# Editing a minibinder against an HTH arsR-type domain-containing protein

Target, an HTH arsR-type domain-containing protein: MSSSQVRPLYEVKAGLFKGLSHPIRIRILELLADGEEHTVAELQQDTALEASHLSQHLAVIRRYHLVVSERRASHVYYRIAFPQVATFLQLARELLEQIMQDTAQHEAQFSDLPELRFGSNERGGPSEQSDPGELSGQNSSAKAKP

Starting minibinder: DEDPEFDYLRFFRRLDEARGDRRERRRIFDEGRRENDAVAEELLRRYGDRYFGLYSRLMNRLMFQLFAQQ

In silico complex, binder last:
């Protein structure tokens, strides 16, 4: 199927960013990052969302190809569409943990946040909100925040 | 009651339409960053300690910086 080849690149980028730009959708994707199938009921339990709210977010990440779904009998199962999505989330989490650790350690506050372009310059506008540390595996839910 | 969302489609379309015009693309990017940051801050306020709101805000900003410029 090559029907998607006519879409402008900016539409593809917009979809990816939309799928990844909401905390609930990031959480759903993290729950699916083990590569296993999960039912809607399991995702609802883990997110504590009302069914229609969860369904809204699932529809967004499915539309933009971050997850796939399959109906089997009376259940709908979701799984991450590409393992690269899970890898991206892990790498992004590790990088963000480093950035937050660096900025929190050296600047108590800031007026703006410099662009963080992998080794370019950074004018840290960090806050002392979060301690640097391991954020792999939901650190923010288990650790105090400033 | 609906969560705010940044209009990525309009933003990237405007960047594409300004291809070749470095000053206009910078203006579009700076405006978009400010608007995206405002959305992310509101989501952090709504979801702070739940669903990793702070982490998601920083991830959103990182994605914007890494992928929106290119």
């Amino acid at each position: 199927m090559s029907s998607s080849q006519v879409r402008p690149l900016y539409e593809v980028k917009a979809g990816l960013f939309k799928g990844l730009s909401h905390p609930i959708r990031i959480r759903i994707l993290e729950l699916l990052a083990d590569g296993e199938e999960h039912t809607v009921a399991e995702l609802q339990q883990d997110t504590a969302l009302e069914a229609s709210h969860l369904s809204q977010h699932l529809a967004v990440i499915r539309r933009y190809h971050l997850v796939v779904s399959e109906r089997r009998a009376s259940h709908v199962y979701y799984r991450i569409a590409f393992p690269q999505v899970a890898t991206f989330l892990q790498l992004a989490r590790e990088l963000l943990e480093q950035i937050m650790q660096d900025t929190a350690q050296h600047e108590a506050q800031f007026s703006d946040l410099p662009e963080l372009r992998f080794g370019s310059n950074e004018r840290g506008g960090p806050s002392e909100q979060s301690d640097p540390g391991e954020l792999s595996g939901q650190n923010s839910s288990a650790k105090a925040k400033p | 009651d609906e969560d705010p969302e940044f209009d990525y489609l309009r933003f990237f379309r405007r960047l594409d339409e300004a291809r070749g015009d470095r000053r206009e693309r910078r203006r579009i990017f700076d405006e978009g960053r400010r608007e995206n940051d405002a959305v992310a801050e509101e989501l952090l306020r709504r979801y702070g300690d739940r669903y990793f709101g702070l982490y998601s805000r920083l991830m959103n900003r990182l994605m914007f910086q890494l992928f929106a410029q290119q």

All structures and outcomes described here were computed, and none was measured in an experiment.

## F to D at position 52

The first variant changed F to D at position 52, in the binder loop before helix 3, where the ring had rested against target R27. Predicted affinity was much higher, and this became the working design.

The binder shifted, and D52 made no persistent contact. A bulky ring was probably a poor match for this charged patch, so the gain may have come from removing it.

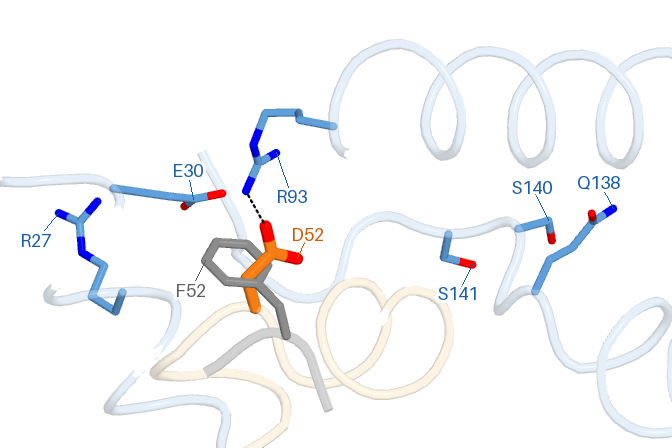
F to D at position 52 near target R27, E30 and R93, with the old side chain gray, the new one orange and target residues blue. In every panel, a dashed line is a polar contact in that particular model; the text goes by what most predictions agree on, which may be fewer bonds.

## E to K at position 5, Y to H at position 55

Binder E5 had formed a salt bridge with target R25, while Y55, on helix 3, lay against target I26, R93 and L96 and hydrogen-bonded to E30. Replacing both greatly reduced predicted binding.

In the altered pose, K5 had no regular partner and H55 kept only R93. The charge reversal, the smaller and more polar ring, or both could have been responsible.

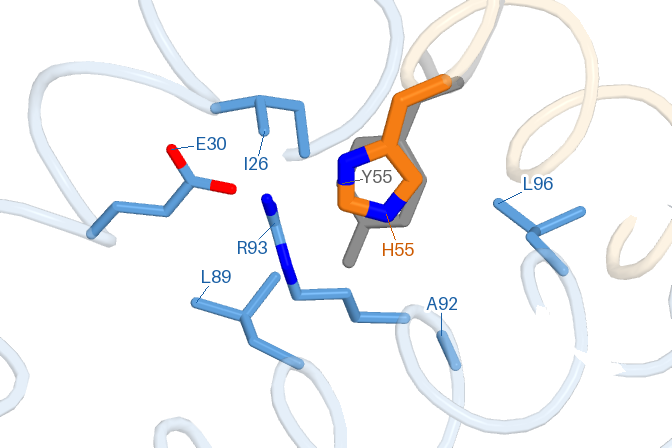
Y to H at position 55, with target I26, E30, R93 and L96.

## D to Q at position 3, S to L at position 56

Near the binder's N terminus, D3 had touched and hydrogen-bonded to target H22, and S56 in helix 3 had sat against target P23. The pair of edits was computed to be strongly unfavorable.

Q3 kept the hydrogen bond and L56 still met P23, but the binder moved. Leucine may have crowded the site, or the lost charge may have mattered; the contacts did not settle it.

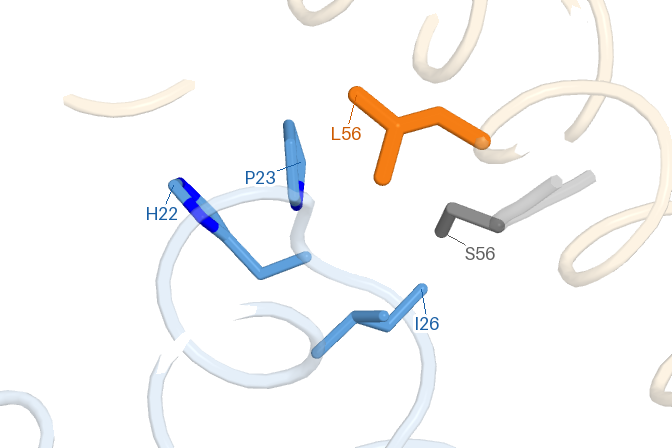
S to L at position 56, beside target H22, P23 and I26.

## D to N at position 52, F to S at position 64

Binder D52 had no lasting contact, and F64 in helix 3 only grazed target F17. With both replaced, predicted affinity was much lower.

N52 brushed target E30, S64 had no steady partner, and binder Y55 lost its hydrogen bond to E30 as the pose changed. F64 might have supported the binder's own fold, but its effect could not be separated from the lost charge.

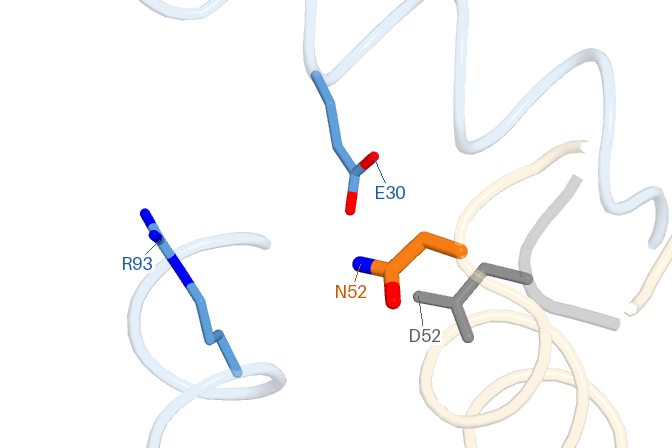
D to N at position 52, near target E30 and R93.

## R to L at position 13, Y to L at position 51

In helix 1, binder R13 had leaned on target Y10. The loop residue Y51 had touched target I24 and T47, hydrogen-bonding to the latter's backbone. Predicted binding was essentially unchanged, and the working design stayed as it was.

L13 still met Y10, and L51 lay against target P23 in a shifted pose. The new nonpolar contact may have offset what the tyrosine had supplied.

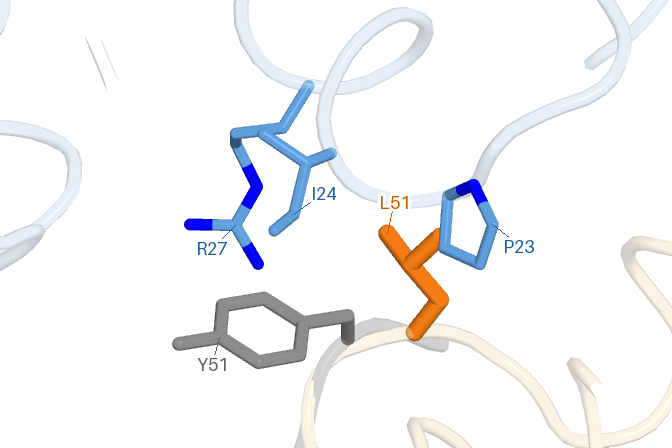
Y to L at position 51 by target P23, I24 and R27, with the old binder superposed on the new pose.

## Y to F at position 55, M to L at position 59

Both edits fell in helix 3. Binder Y55 had contacted target I26, E30, R93 and L96, and M59 had touched target I26, F88 and A92. Predicted binding improved, and both edits were carried forward.

F55 gave up the E30 hydrogen bond but added L89 and A92, while L59 kept I26 and F88. Without its hydroxyl, the ring plausibly settled further into the nonpolar patch, although the leucine may also have contributed.

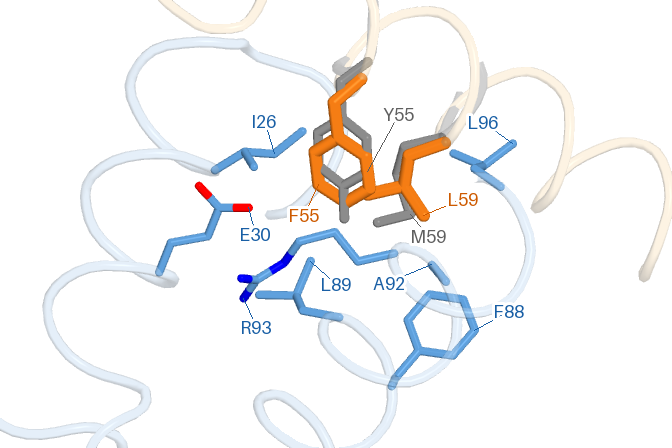
Y to F at position 55 and M to L at position 59, among target I26, F88, L89, A92 and L96.

## Y to V at position 8, M to R at position 63

From helix 1, binder Y8 had covered target A14, F17, K18 and S21; from helix 3, M63 had reached target F17, L20 and F88. Predicted affinity was far lower for this variant.

No reliable pose emerged. Burying arginine among hydrophobic residues would be costly, and valine could hardly cover the tyrosine's surface, so either edit might explain the loss.

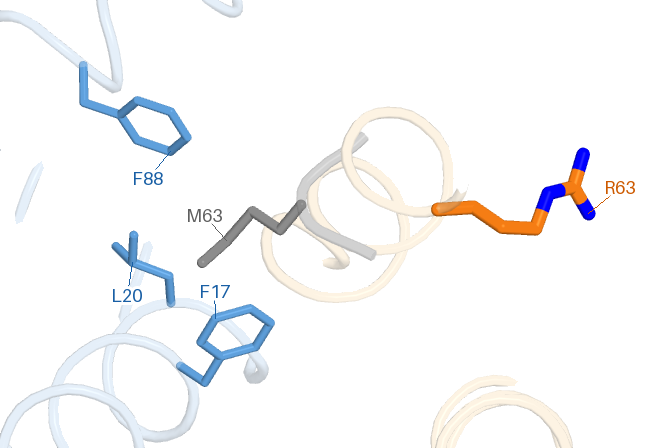
M to R at position 63 by target F17, L20 and F88, with the variant placed on the earlier pose.

## D to E at position 1, D to S at position 52

Neither of these binder loop aspartates had held a steady contact with the target. The variant was computed to be favorable and became the working design.

E1 remained free, whereas S52 hydrogen-bonded to target E30. Binder S56 also gained a contact with target I26 as L59 lost one. A neutral hydroxyl likely suited the neighboring glutamate better than another negative charge, though the serine was never tested alone.

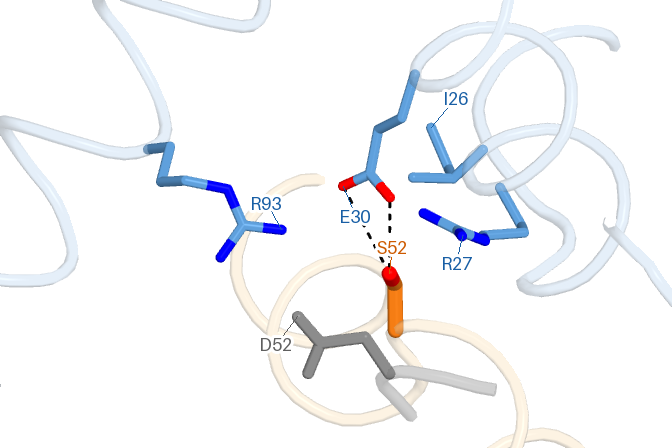
D to S at position 52, with target I26, R27, E30 and R93.

## M to E at position 63

This single edit replaced the binder methionine lying against target F17, L20 and F88. Predicted binding was sharply reduced.

The binder could no longer be placed with confidence. This hydrophobic cluster probably offered nothing to compensate for stripping water from a charge, a reading that also fitted the earlier arginine variant.

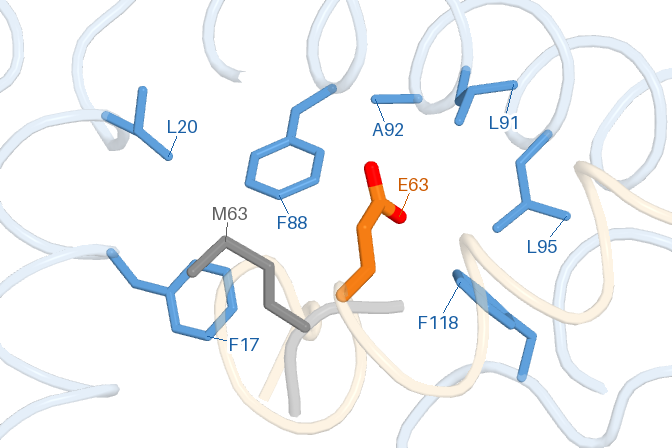
M to E at position 63, among target F17, L20 and F88.

## D to S at position 3

Binder D3 had been hydrogen-bonded to target H22. With serine in its place, predicted affinity was much lower.

The pose became uncertain, leaving no new contacts to interpret. Since the earlier glutamine variant had kept a hydrogen bond and still fared badly, the carboxylate itself may have helped to locate this end of the binder.

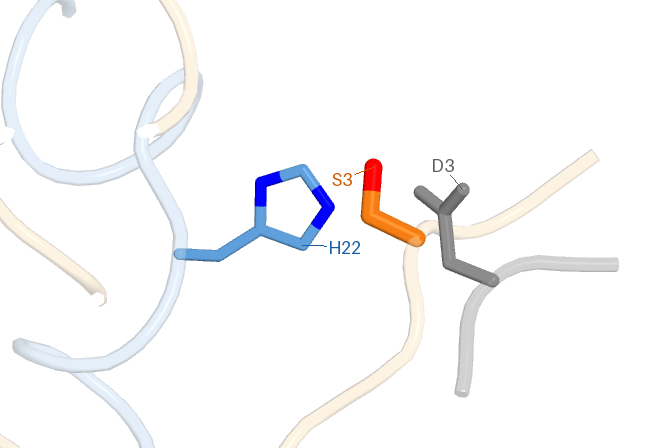
D to S at position 3 near target H22, with the variant overlaid on the earlier pose.

## S to K at position 56, L to F at position 58

On helix 3, binder S56 had touched target P23 and I26, and L58 had touched target L96 and M100. Enlarging both was computed to be highly unfavorable.

K56 added target H22, and F58 spread over A92, L95, L96 and I99. However, the binder moved and its S52 lost the bond to target E30, suggesting that the extra bulk disturbed the wider fit.

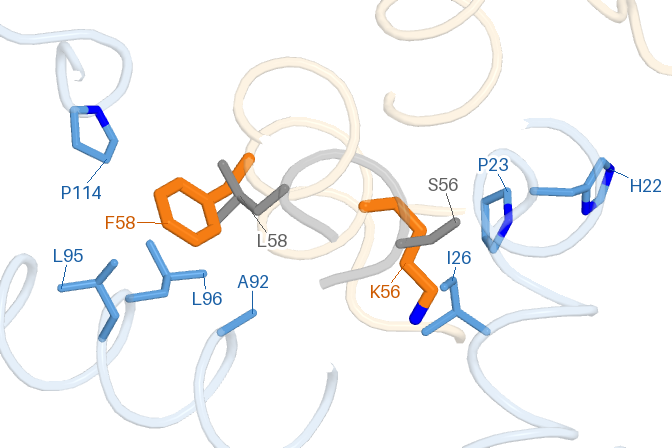
S to K at position 56 and L to F at position 58, with target H22, P23, I26, L95 and L96.

## F to A at position 12, M to Q at position 63

Binder F12 in helix 1 had lain across target Y10, K13, A14 and F17, while M63 met target F17, L20 and F88. The outcome was a large reduction in predicted binding.

There was no trustworthy pose. Both edits removed hydrophobic surface that had faced F17, a likely cause, although their shares could not be separated.

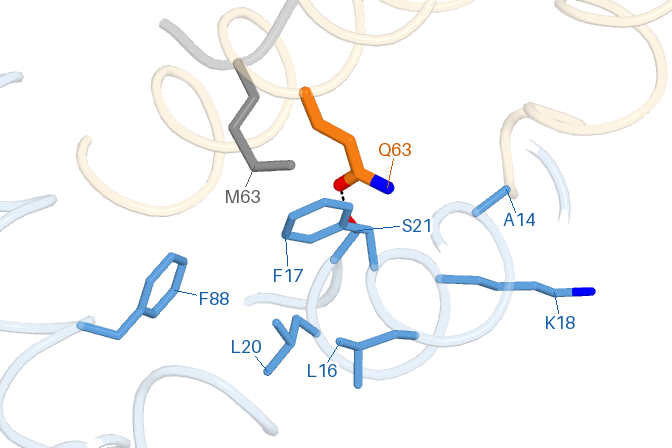
M to Q at position 63, near target F17, L20 and F88.

## R to S at position 13, F to M at position 55

Binder R13 had contacted target Y10, and F55 had nestled among target I26, L89, A92, R93 and L96. Predicted affinity was lower after these edits.

In the shifted complex, S13 still touched Y10 and M55 retained all but I26. A flexible chain perhaps filled the site less well than a ring, but shortening residue 13 could also have cost something.

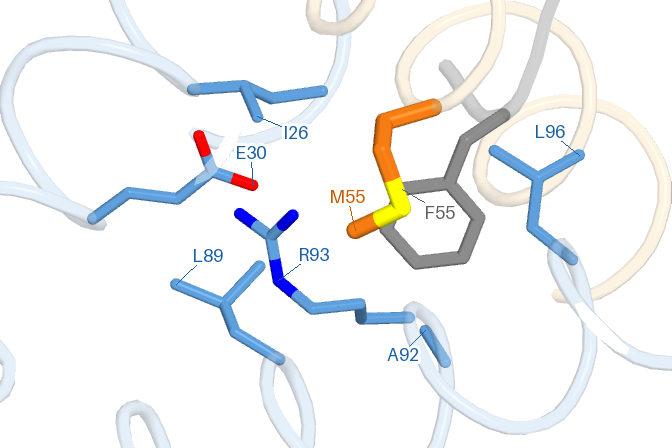
F to M at position 55 among target I26, L89, A92, R93 and L96, with the old binder superposed on the new pose.

## E to Y at position 5, L to I at position 59

In the working design, E5 now formed a salt bridge with target K18, and L59 rested on target F88. This combination was computed to be very unfavorable.

Y5 only skimmed K18. I59 kept F88, but the binder moved and its Y51 came away from target P23, I24 and R27. The missing salt bridge and a beta-branched residue in the helix were both plausible causes.

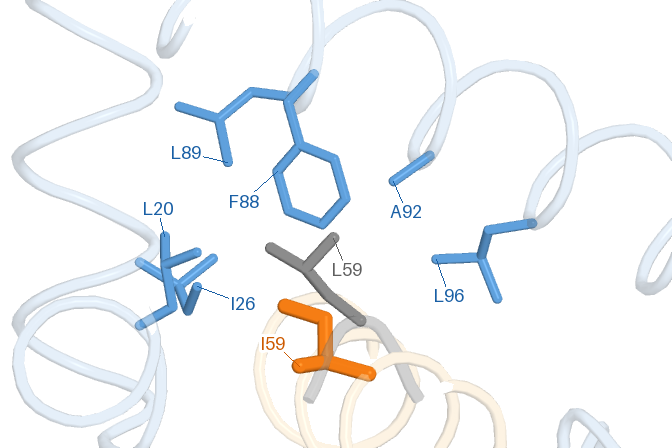
L to I at position 59, with target L20, I26, F88 and A92.

## E to Y at position 5, L to S at position 62

Here the same edit to binder E5, the partner of target K18, accompanied one to L62, which had lain against target L95 and L96. Predicted binding was severely reduced.

No dependable pose was found. Serine presumably left that hydrophobic surface poorly covered. Every variant lacking E5 had fared badly, which also implicated the glutamate, though each carried a second edit.

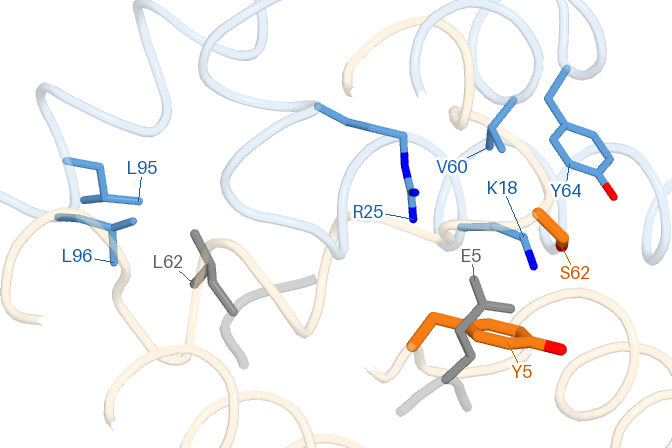
L to S at position 62 and E to Y at position 5, overlaid on the earlier pose, with target K18, R25, L95 and L96.

## F to D at position 12, F to Y at position 55

Binder F12 had covered target Y10, K13, A14 and F17, and F55 had occupied the patch around target I26, L89 and A92. Predicted affinity came out far lower.

D12 scarcely reached Y10, and binder R13 and D16 lost it as the pose changed. Y55 regained the bond to target E30 but otherwise met only L96 and M100. The aspartate probably loosened helix 1, and the restored hydroxyl may have added to the loss.

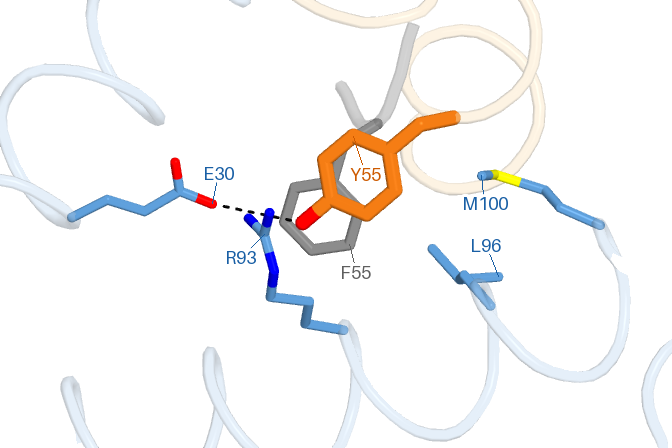
F to Y at position 55 near target E30, R93, L96 and M100, with the old binder placed on the new pose.

## S to Q at position 56, L to V at position 58

Binder S56 had sat against target P23 and I26, with L58 against target L96 and M100. The edits reduced predicted binding.

Q56 made broader contact, including hydrogen bonds to the backbone of target L20 and S21, while V58 lost M100. The new bonds may not have repaid the cost of burying an amide and shortening the leucine.

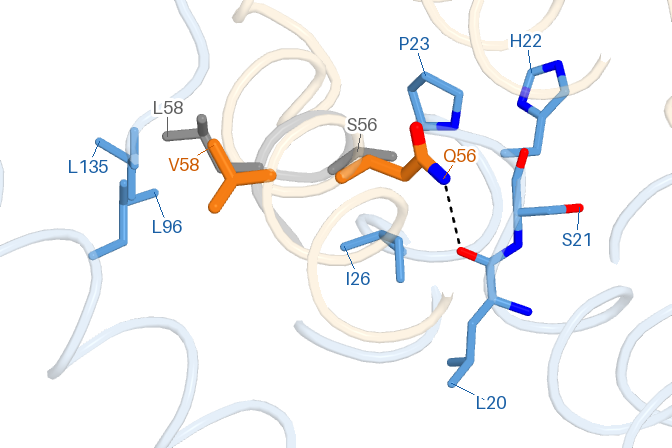
S to Q at position 56 and L to V at position 58, with target L20, S21, P23, I26 and L96.

## L to T at position 43, Y to D at position 47

From helix 2, binder L43 and Y47 had both covered target H22 and P23, with Y47 extending to I24. Replacing them was computed to be strongly unfavorable.

T43 kept its partners, but D47 held only I24. The binder shifted, separating its S52 from target E30 and its S56 from target I26. Smaller polar side chains likely gave poorer cover around P23.

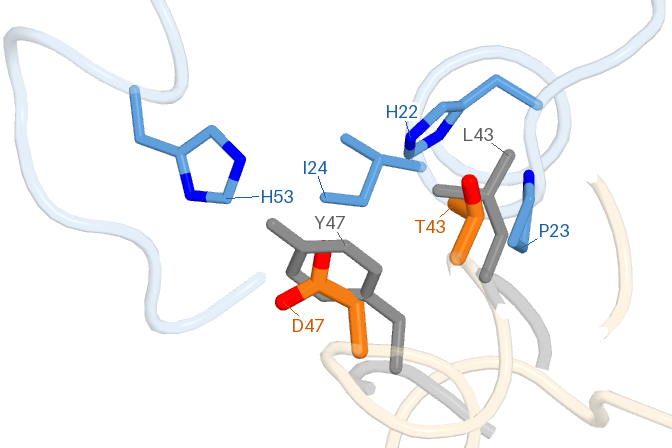
Y to D at position 47 and L to T at position 43, with target H22, P23, I24 and H53.

## The final design

The best design overall carried D to E at position 1, F to S at position 52 (by way of D), Y to F at position 55 and M to L at position 59. Its predicted affinity was much higher than the starting design's, and its interface was modelled with confidence.

Final sequence: EEDPEFDYLRFFRRLDEARGDRRERRRIFDEGRRENDAVAEELLRRYGDRYSGLFSRLLNRLMFQLFAQQ

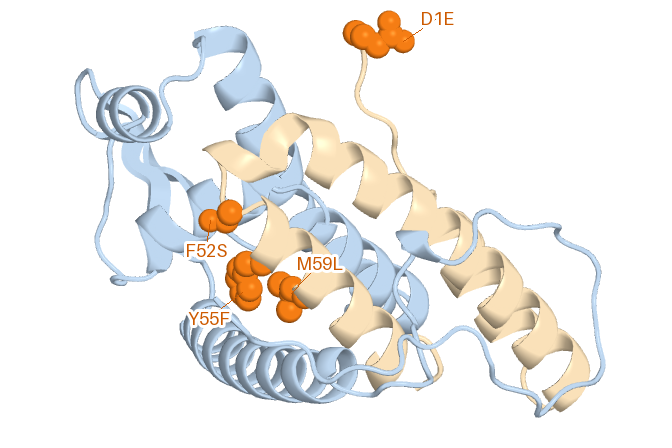
The final complex, with the target pale blue, the binder pale orange and side chains that differ from the start as orange spheres.

## What this target wants from a binder

The predictions favored a broad hydrophobic interface. Binder Y8, L9 and F12 lined the target helix around A14, while L43 and Y47 covered target H22 and P23. Helix 3 did best with phenylalanine at 55, leucines at 58, 59 and 62, and methionine at 63 against target F17, L20 and F88. Of these, only position 63 was edited alone, and L9 was never varied.

At the edges, the predictions favored particular polar residues: binder D3 for target H22, probably E5 for target K18 or R25, and a small hydroxyl at 52 for target E30. Serine was also preferred at 56, although the larger replacements all came with second edits.

The changes to avoid, by these predictions, were charge at position 63, loss of the aspartate at 3, a bulky ring at 52 and, less certainly, smaller side chains in place of the aromatics at 8, 12 and 47. Extra contacts or hydrogen bonds did not by themselves mean higher predicted affinity.